Fitting a nanobody to a DUF393 domain-containing protein

How do you grip a surface where greasy side chains, charged groups and exposed backbone lie side by side? A site on the DUF393 domain-containing protein from an Actinomycetota bacterium poses this problem, since covering its hydrocarbon can also strip water from polar groups that then need new partners. The structures and binding outcomes here are all computed, and none has been measured.

The target sequence is: MTPSLQPLVVIYDGDCRFCRAFAQIARRVARPPGIRLLPFDDPRAARILEVVPEEVRHMSVHAADSRGLASATEAFRLILTRLRGGRLLLATGVHRVYPVVARNRSLIGRFVPDLPRPPVA

The starting binder, a nanobody, is: QVQLQESGGGLVQPGGSLRLSCAASGSISNFDVLGWYRQDPGKGRELVALIMSLGTTYYAGSVKGRFTISRDNAKNTVYLEMSSLKPEDTAVYYCNAARASIYGEPEEFWGQGTQVTVSS

Computed backbone of the complex, before any changes:
Amino acid sequence: MTPSLQPLVVIYDGDCRFCRAFAQIARRVARPPGIRLLPFDDPRAARILEVVPEEVRHMSVHAADSRGLASATEAFRLILTRLRGGRLLLATGVHRVYPVVARNRSLIGRFVPDLPRPPVA
Amino acid sequence: QVQLQESGGGLVQPGGSLRLSCAASGSISNFDVLGWYRQDPGKGRELVALIMSLGTTYYAGSVKGRFTISRDNAKNTVYLEMSSLKPEDTAVYYCNAARASIYGEPEEFWGQGTQVTVSS
Repeated sequence: MTPSLQPLVVIYDGDCRFCRAFAQIARRVARPPGIRLLPFDDPRAARILEVVPEEVRHMSVHAADSRGLASATEAFRLILTRLRGGRLLLATGVHRVYPVVARNRSLIGRFVPDLPRPPVA
Repeated sequence: QVQLQESGGGLVQPGGSLRLSCAASGSISNFDVLGWYRQDPGKGRELVALIMSLGTTYYAGSVKGRFTISRDNAKNTVYLEMSSLKPEDTAVYYCNAARASIYGEPEEFWGQGTQVTVSS
């Protein structure tokens, strides 16, 4: 399997304080070829997510590259593979806490800085 | 053009099991989302189970723990293993395959359906 030469496209909830903070960190620590962060309301994200049933479309983070599309925990695993130190984090199994973190992101967001969305370019 | 053909439906008693198969006329590895939907007469089609190309699965709450979606890319086949079947699972089951517009034109294909009837 040849790795993609393009960034991993990451689609996230831009209205979520925790999610914006995670996106900012991910942008800063991304390894080449990097990640491209799109909030749910970006037209490019909307077109990609058309294939995801409406019932689940906005329930989780999504990640896409030339190999395909993933959501939720598997998307988070893919994101970690593109971050410096991410493979060590994957070895700990930390990605498995994604469902708990996602369910509680509003509460957790109270304890993180209110950061702006990362640049879309 | 990809064609999807469901099989494995039939009549089964409550508590029984069935394995639905969806054979594709082409490679299923090209699709980003594969799924099973079901429809009662006179009602809309509802999502039952979904599997994404990179492994994510989703299940409707009413089938979670009882149904398992899987795929075999070598055989170009998607499966729905149904256990602990209930009368409420009676429906026509449809296979769906979709490709996102990330790297080309989006495409979506549906099978013609297979009847599952759970009755004494």

Numbering runs sequentially along each chain, without an antibody scheme. The binder's variable loops are CDR1, CDR2 and CDR3. Each variant is made from and compared with the baseline, the best design so far.

Suppose you only have budget for variants that improve binding. Does L54F/Y58R qualify? In CDR2, L54 lies along target R67 through A70 and shares a backbone hydrogen bond with L69, while binder Y58 rests on target V56. It doesn't; predicted binding goes down. F54 reaches target E74 and L78 but loses the backbone bond, and R58 keeps target V56 while hydrogen bonding to S60. The lost bond may outweigh these additions, though either swap could be responsible.

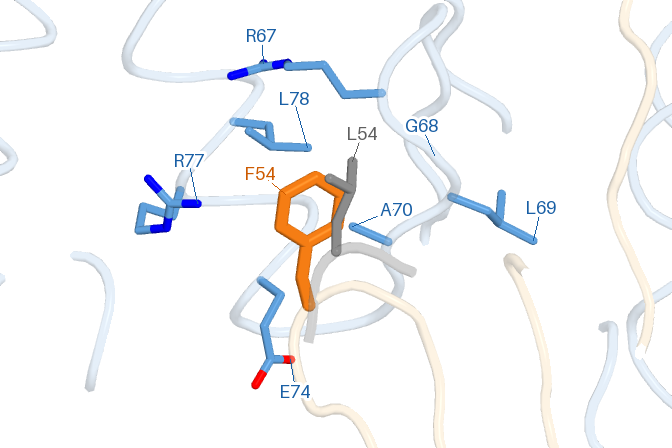
L54F beside target R67 through A70, E74, R77 and L78, with the old side chain gray, the new one orange and target residues blue. These views use one predicted model apiece and draw its polar contacts as dashes; the description keeps to bonds found in a majority of the models.

Does M52Y improve complementarity where this CDR2 methionine meets target V52, L69, A70 and S71? Yes, modeled binding improves, and the variant becomes the baseline. Y52 keeps all these partners except A70, and framework residue L47 picks up target E55. A broad, rigid ring probably fills this largely nonpolar patch better than a flexible chain does.

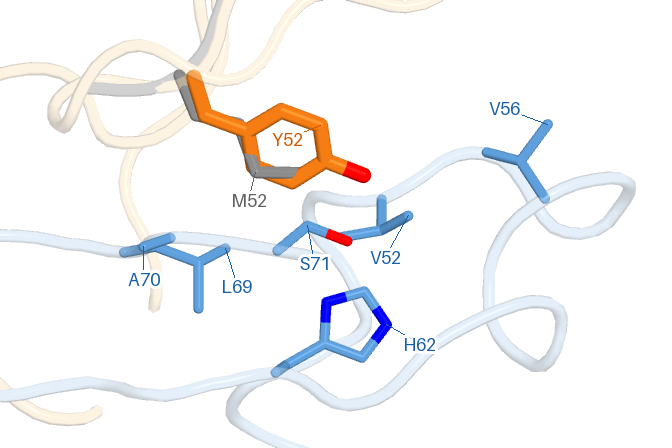
M52Y among target V52, V56, H62, L69, A70 and S71.

Should L50N, which replaces a CDR2 leucine resting on target P53, bind worse than the baseline? Yes, it is expected to bind far worse. The binder can no longer be placed reliably on the target, so there are no new contacts to inspect. Plausibly, a polar amide is a poor substitute for hydrocarbon against a proline ring.

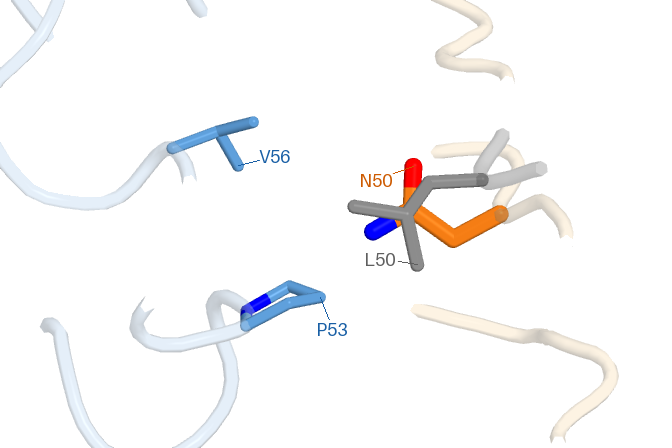
L50N with target P53 and V56.

Is A98I, which enlarges a CDR3 alanine touching target V51, an improvement or a regression? It is a large predicted regression. I98 still touches V51, and binder D32 and P106 gain contacts, but binder L47 leaves target P53 and binder A100 leaves target I48 and V51. The branched side chain may act as a wedge, shifting its neighbors off their partners.

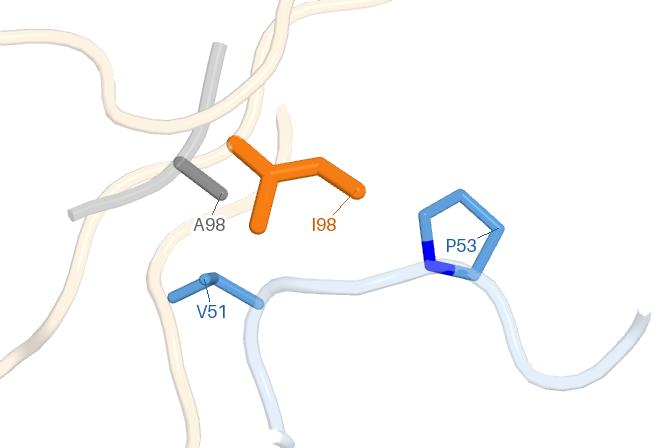
A98I beside target V51 and P53.

Does V33I/T56S earn a place in a budget reserved for better binders? V33 in CDR1 touches target V51, and T56 in CDR2 leans on target S71 and hydrogen bonds to its backbone. It doesn't; predicted binding is about flat, so the baseline stays. I33 adds target V52 and L69, and S56 preserves threonine's interactions. However, binder Y52 loses target V52, and binder Y103 loses a hydrogen bond to the backbone of target D65. Gains and losses may simply cancel.

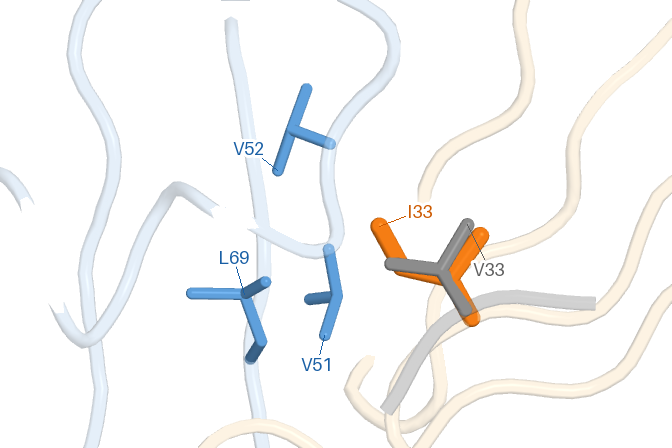
V33I with target V51, V52 and L69.

Does T56G, which removes that same side chain from its contact and hydrogen bond with target S71, improve the fit? Yes, computed binding improves greatly, and the swap joins M52Y in the baseline. G56 only grazes target S71 and E74, but binder S53 gains a backbone-to-backbone hydrogen bond with target L69. Binder Y52 and L47 add target A70 and V56, respectively, while CDR3 gives up some packing. Removing the side chain may let CDR2 settle against the target strand, so a residue that makes contacts can still be in the way.

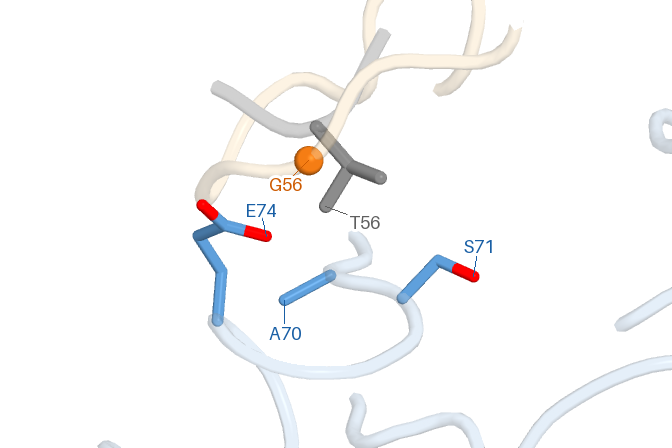
T56G near target A70, S71 and E74.

Should we expect weaker binding from D32M, given that this CDR1 aspartate only brushes target V51, G68 and L69? No, it is predicted to bind about the same, and the baseline is unchanged. M32 packs against those residues, and binder I102 and P106 pick up target D65 and E50, respectively. The contacts do not explain why this brings no benefit.

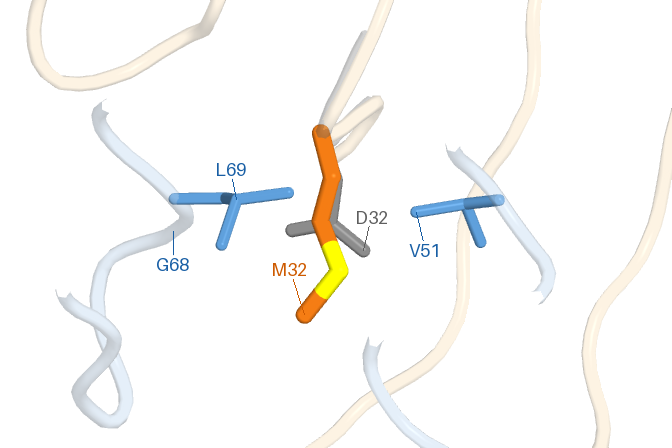
D32M with target V51, G68 and L69.

Is G55Y/Y58R a step forward or back? In CDR2, G55 shares a backbone hydrogen bond with target S71, and Y58 sits on target V56. The prediction is a long step back. Y55 touches target E74 but loses the backbone bond, R58 stays on V56, and binder L47 loses target E55. Glycine may allow a backbone shape that tyrosine resists, although the arginine could share the blame.

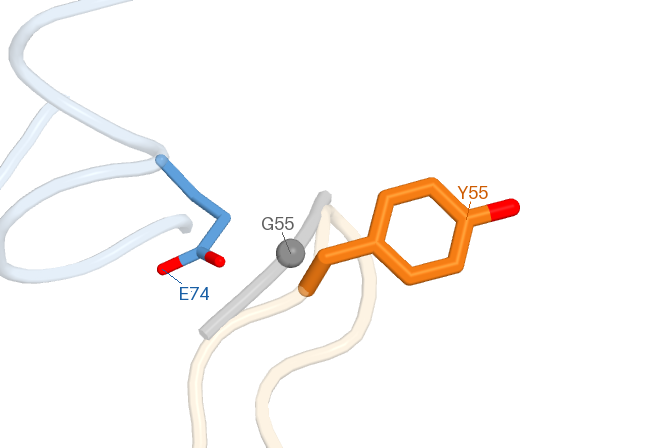
G55Y beside target E74.

If only improvements are worth paying for, does Y103D/E105P qualify? In CDR3, Y103 touches target S66 and hydrogen bonds to the backbone of D65, while binder E105 has no lasting partner. It qualifies; predicted binding goes up, and both swaps enter the baseline. D103 and P105 merely skim target R47 and E50, respectively, but the backbones of binder S101 and I102 now hydrogen bond to R47, and binder D32 packs against target V51. Aspartate may attract the arginine while proline steadies the loop, but neither swap is tested alone.

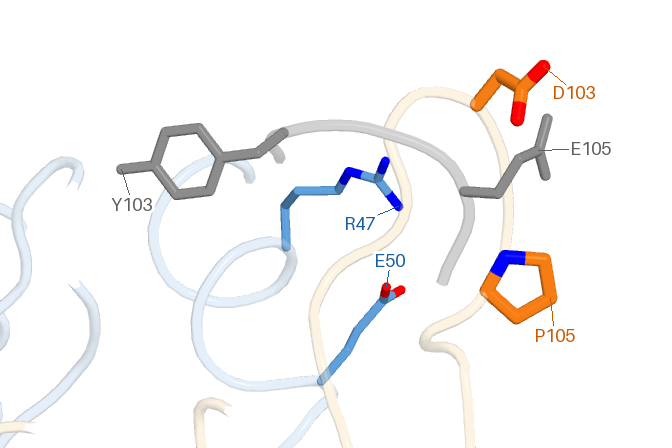
Y103D/E105P near target R47 and E50, with the old binder laid onto the new pose.

Does Y52L make a better match for target V52, H62, L69, A70 and S71, which the CDR2 tyrosine now covers? No, modeled binding worsens sharply. L52 retains only L69 and S71, and binder L47 loses target V56, although binder V33 gains target V52. Being hydrophobic seems insufficient here, as leucine lacks the ring's reach and flat face.

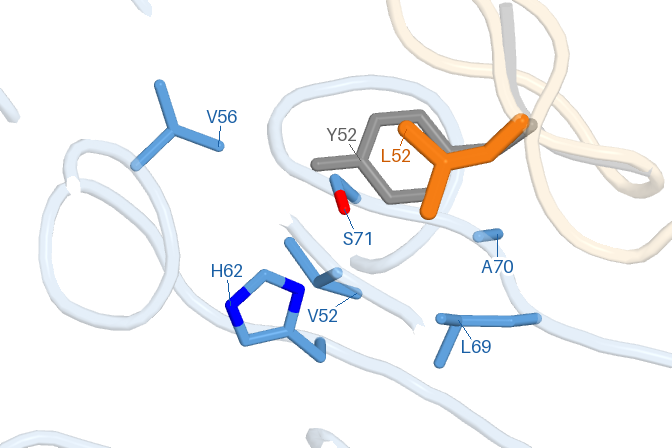
Y52L among target V52, V56, H62, L69, A70 and S71.

In deciding what to keep, should we expect S53P to bind worse? This CDR2 serine hydrogen bonds to the backbone of target L69 through both its own backbone and its side chain. Yes, the prediction is far worse than the baseline. P53 touches target G68 but makes neither bond, and binder Y52 loses target V52, H62 and A70. Proline has no hydroxyl or backbone NH, and its ring probably distorts the loop as well.

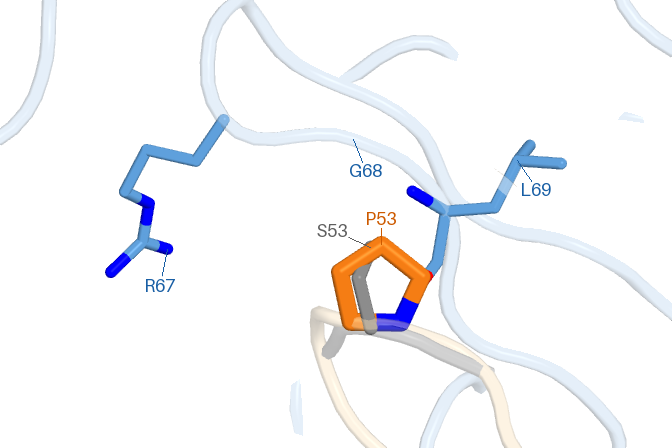
S53P beside target R67, G68 and L69.

Is S53F, which puts an aromatic ring in place of the serine bonded to target L69, an improvement or a regression? It is a predicted regression. F53 rests on target R67, and the bonds to L69 disappear. Phenylalanine has an ordinary backbone, yet loses even the backbone pairing, which suggests that this close approach depends on a small, hydrogen-bonding side chain.

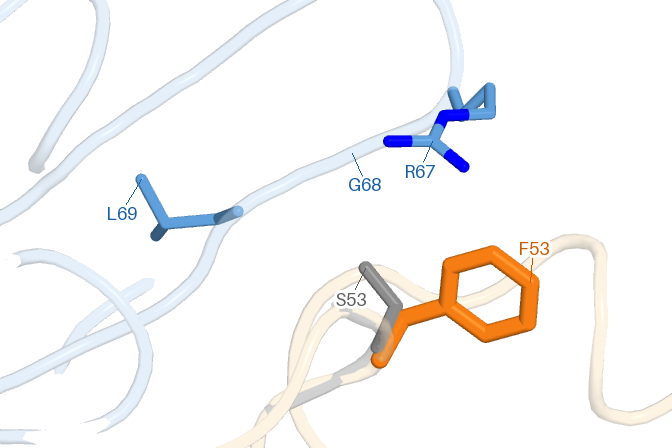
S53F beside target R67, G68 and L69.

Does D32L, at a CDR1 aspartate that now packs against target V51, make the cut as an improvement? It doesn't; computed binding is essentially flat, and aspartate stays. L32 keeps V51 and adds target G68, while binder Y52 gains a hydrogen bond to target H62. Together with the methionine result, this suggests a tolerant position where extra nonpolar contact buys little.

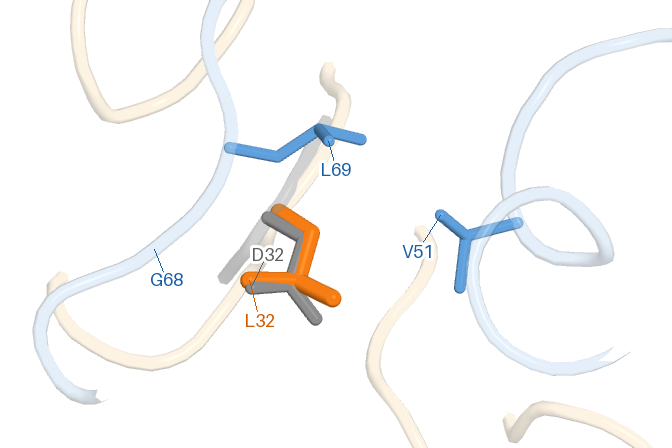
D32L with target V51, G68 and L69.

Does Y52S improve complementarity, with a small polar side chain replacing the ring that spans target V52, H62, L69, A70 and S71? No, predicted binding falls steeply. S52 touches L69 and A70 and hydrogen bonds to S71, but no longer reaches target V52 or H62. Leucine loses those same partners, which supports the inference that the ring's coverage matters.

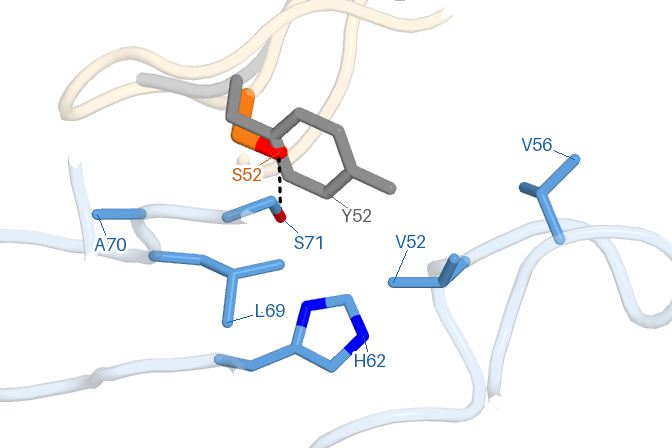
Y52S among target V52, V56, H62, L69, A70 and S71.

Should L54A/Y58S bind worse than the baseline? Binder L54 now covers target R67 through A70 and L78, with its backbone bonded to L69, and binder Y58 covers target V56 and M59. Yes, it is expected to bind far worse. A54 keeps the strand contacts and the bond but loses L78, while S58 keeps V56 but loses M59. Reduced hydrophobic burial is the likely cost, though it cannot be divided between the swaps.

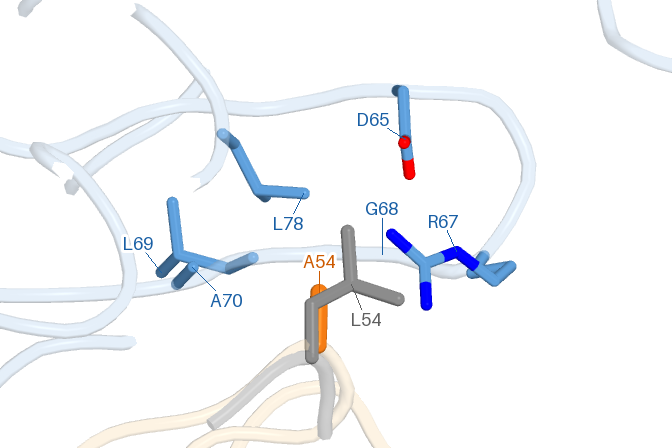
L54A with target D65, R67 through A70 and L78.

The best design overall is therefore M52Y/T56G/Y103D/E105P, which has a confidently modeled interface and is predicted to bind far better than the start. Its sequence is: QVQLQESGGGLVQPGGSLRLSCAASGSISNFDVLGWYRQDPGKGRELVALIYSLGGTYYAGSVKGRFTISRDNAKNTVYLEMSSLKPEDTAVYYCNAARASIDGPPEEFWGQGTQVTVSS

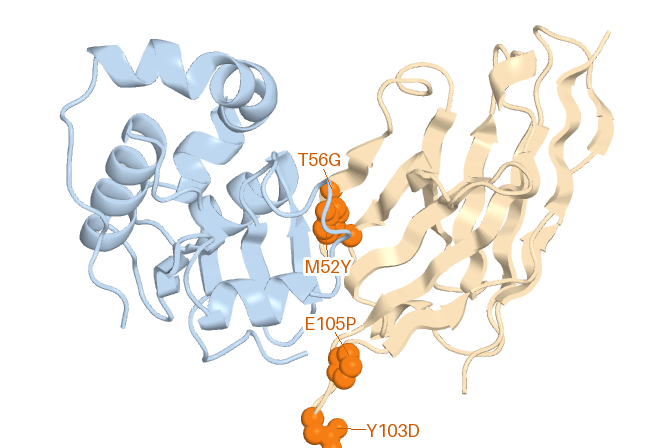
The whole final complex, with the target pale blue, the binder pale orange and side chains that differ from the start as orange spheres.

What, then, does this target want? The predictions favor a CDR2 whose backbone pairs with the target strand, with binder S53 and L54 bonding to target L69 and binder G55 to target S71. They favor serine at binder position 53, glycine at 56, and a tyrosine ring at 52 that reaches target V52 and H62. Binder L54, G55 and Y58 also look worth keeping, although that evidence comes only from paired swaps.

Around this core, the predictions favor leucine at binder position 50 against target P53, and a small alanine at 98 against target V51. They also favor D103 and P105 together, in a CDR3 that offers the backbone of S101, I102 and G104 to target R47. They show little to gain from larger nonpolar residues at the CDR1 positions tried. They advise against a polar amide at binder position 50, a shorter side chain at 52, proline or a bulky ring at 53, and added bulk at 98.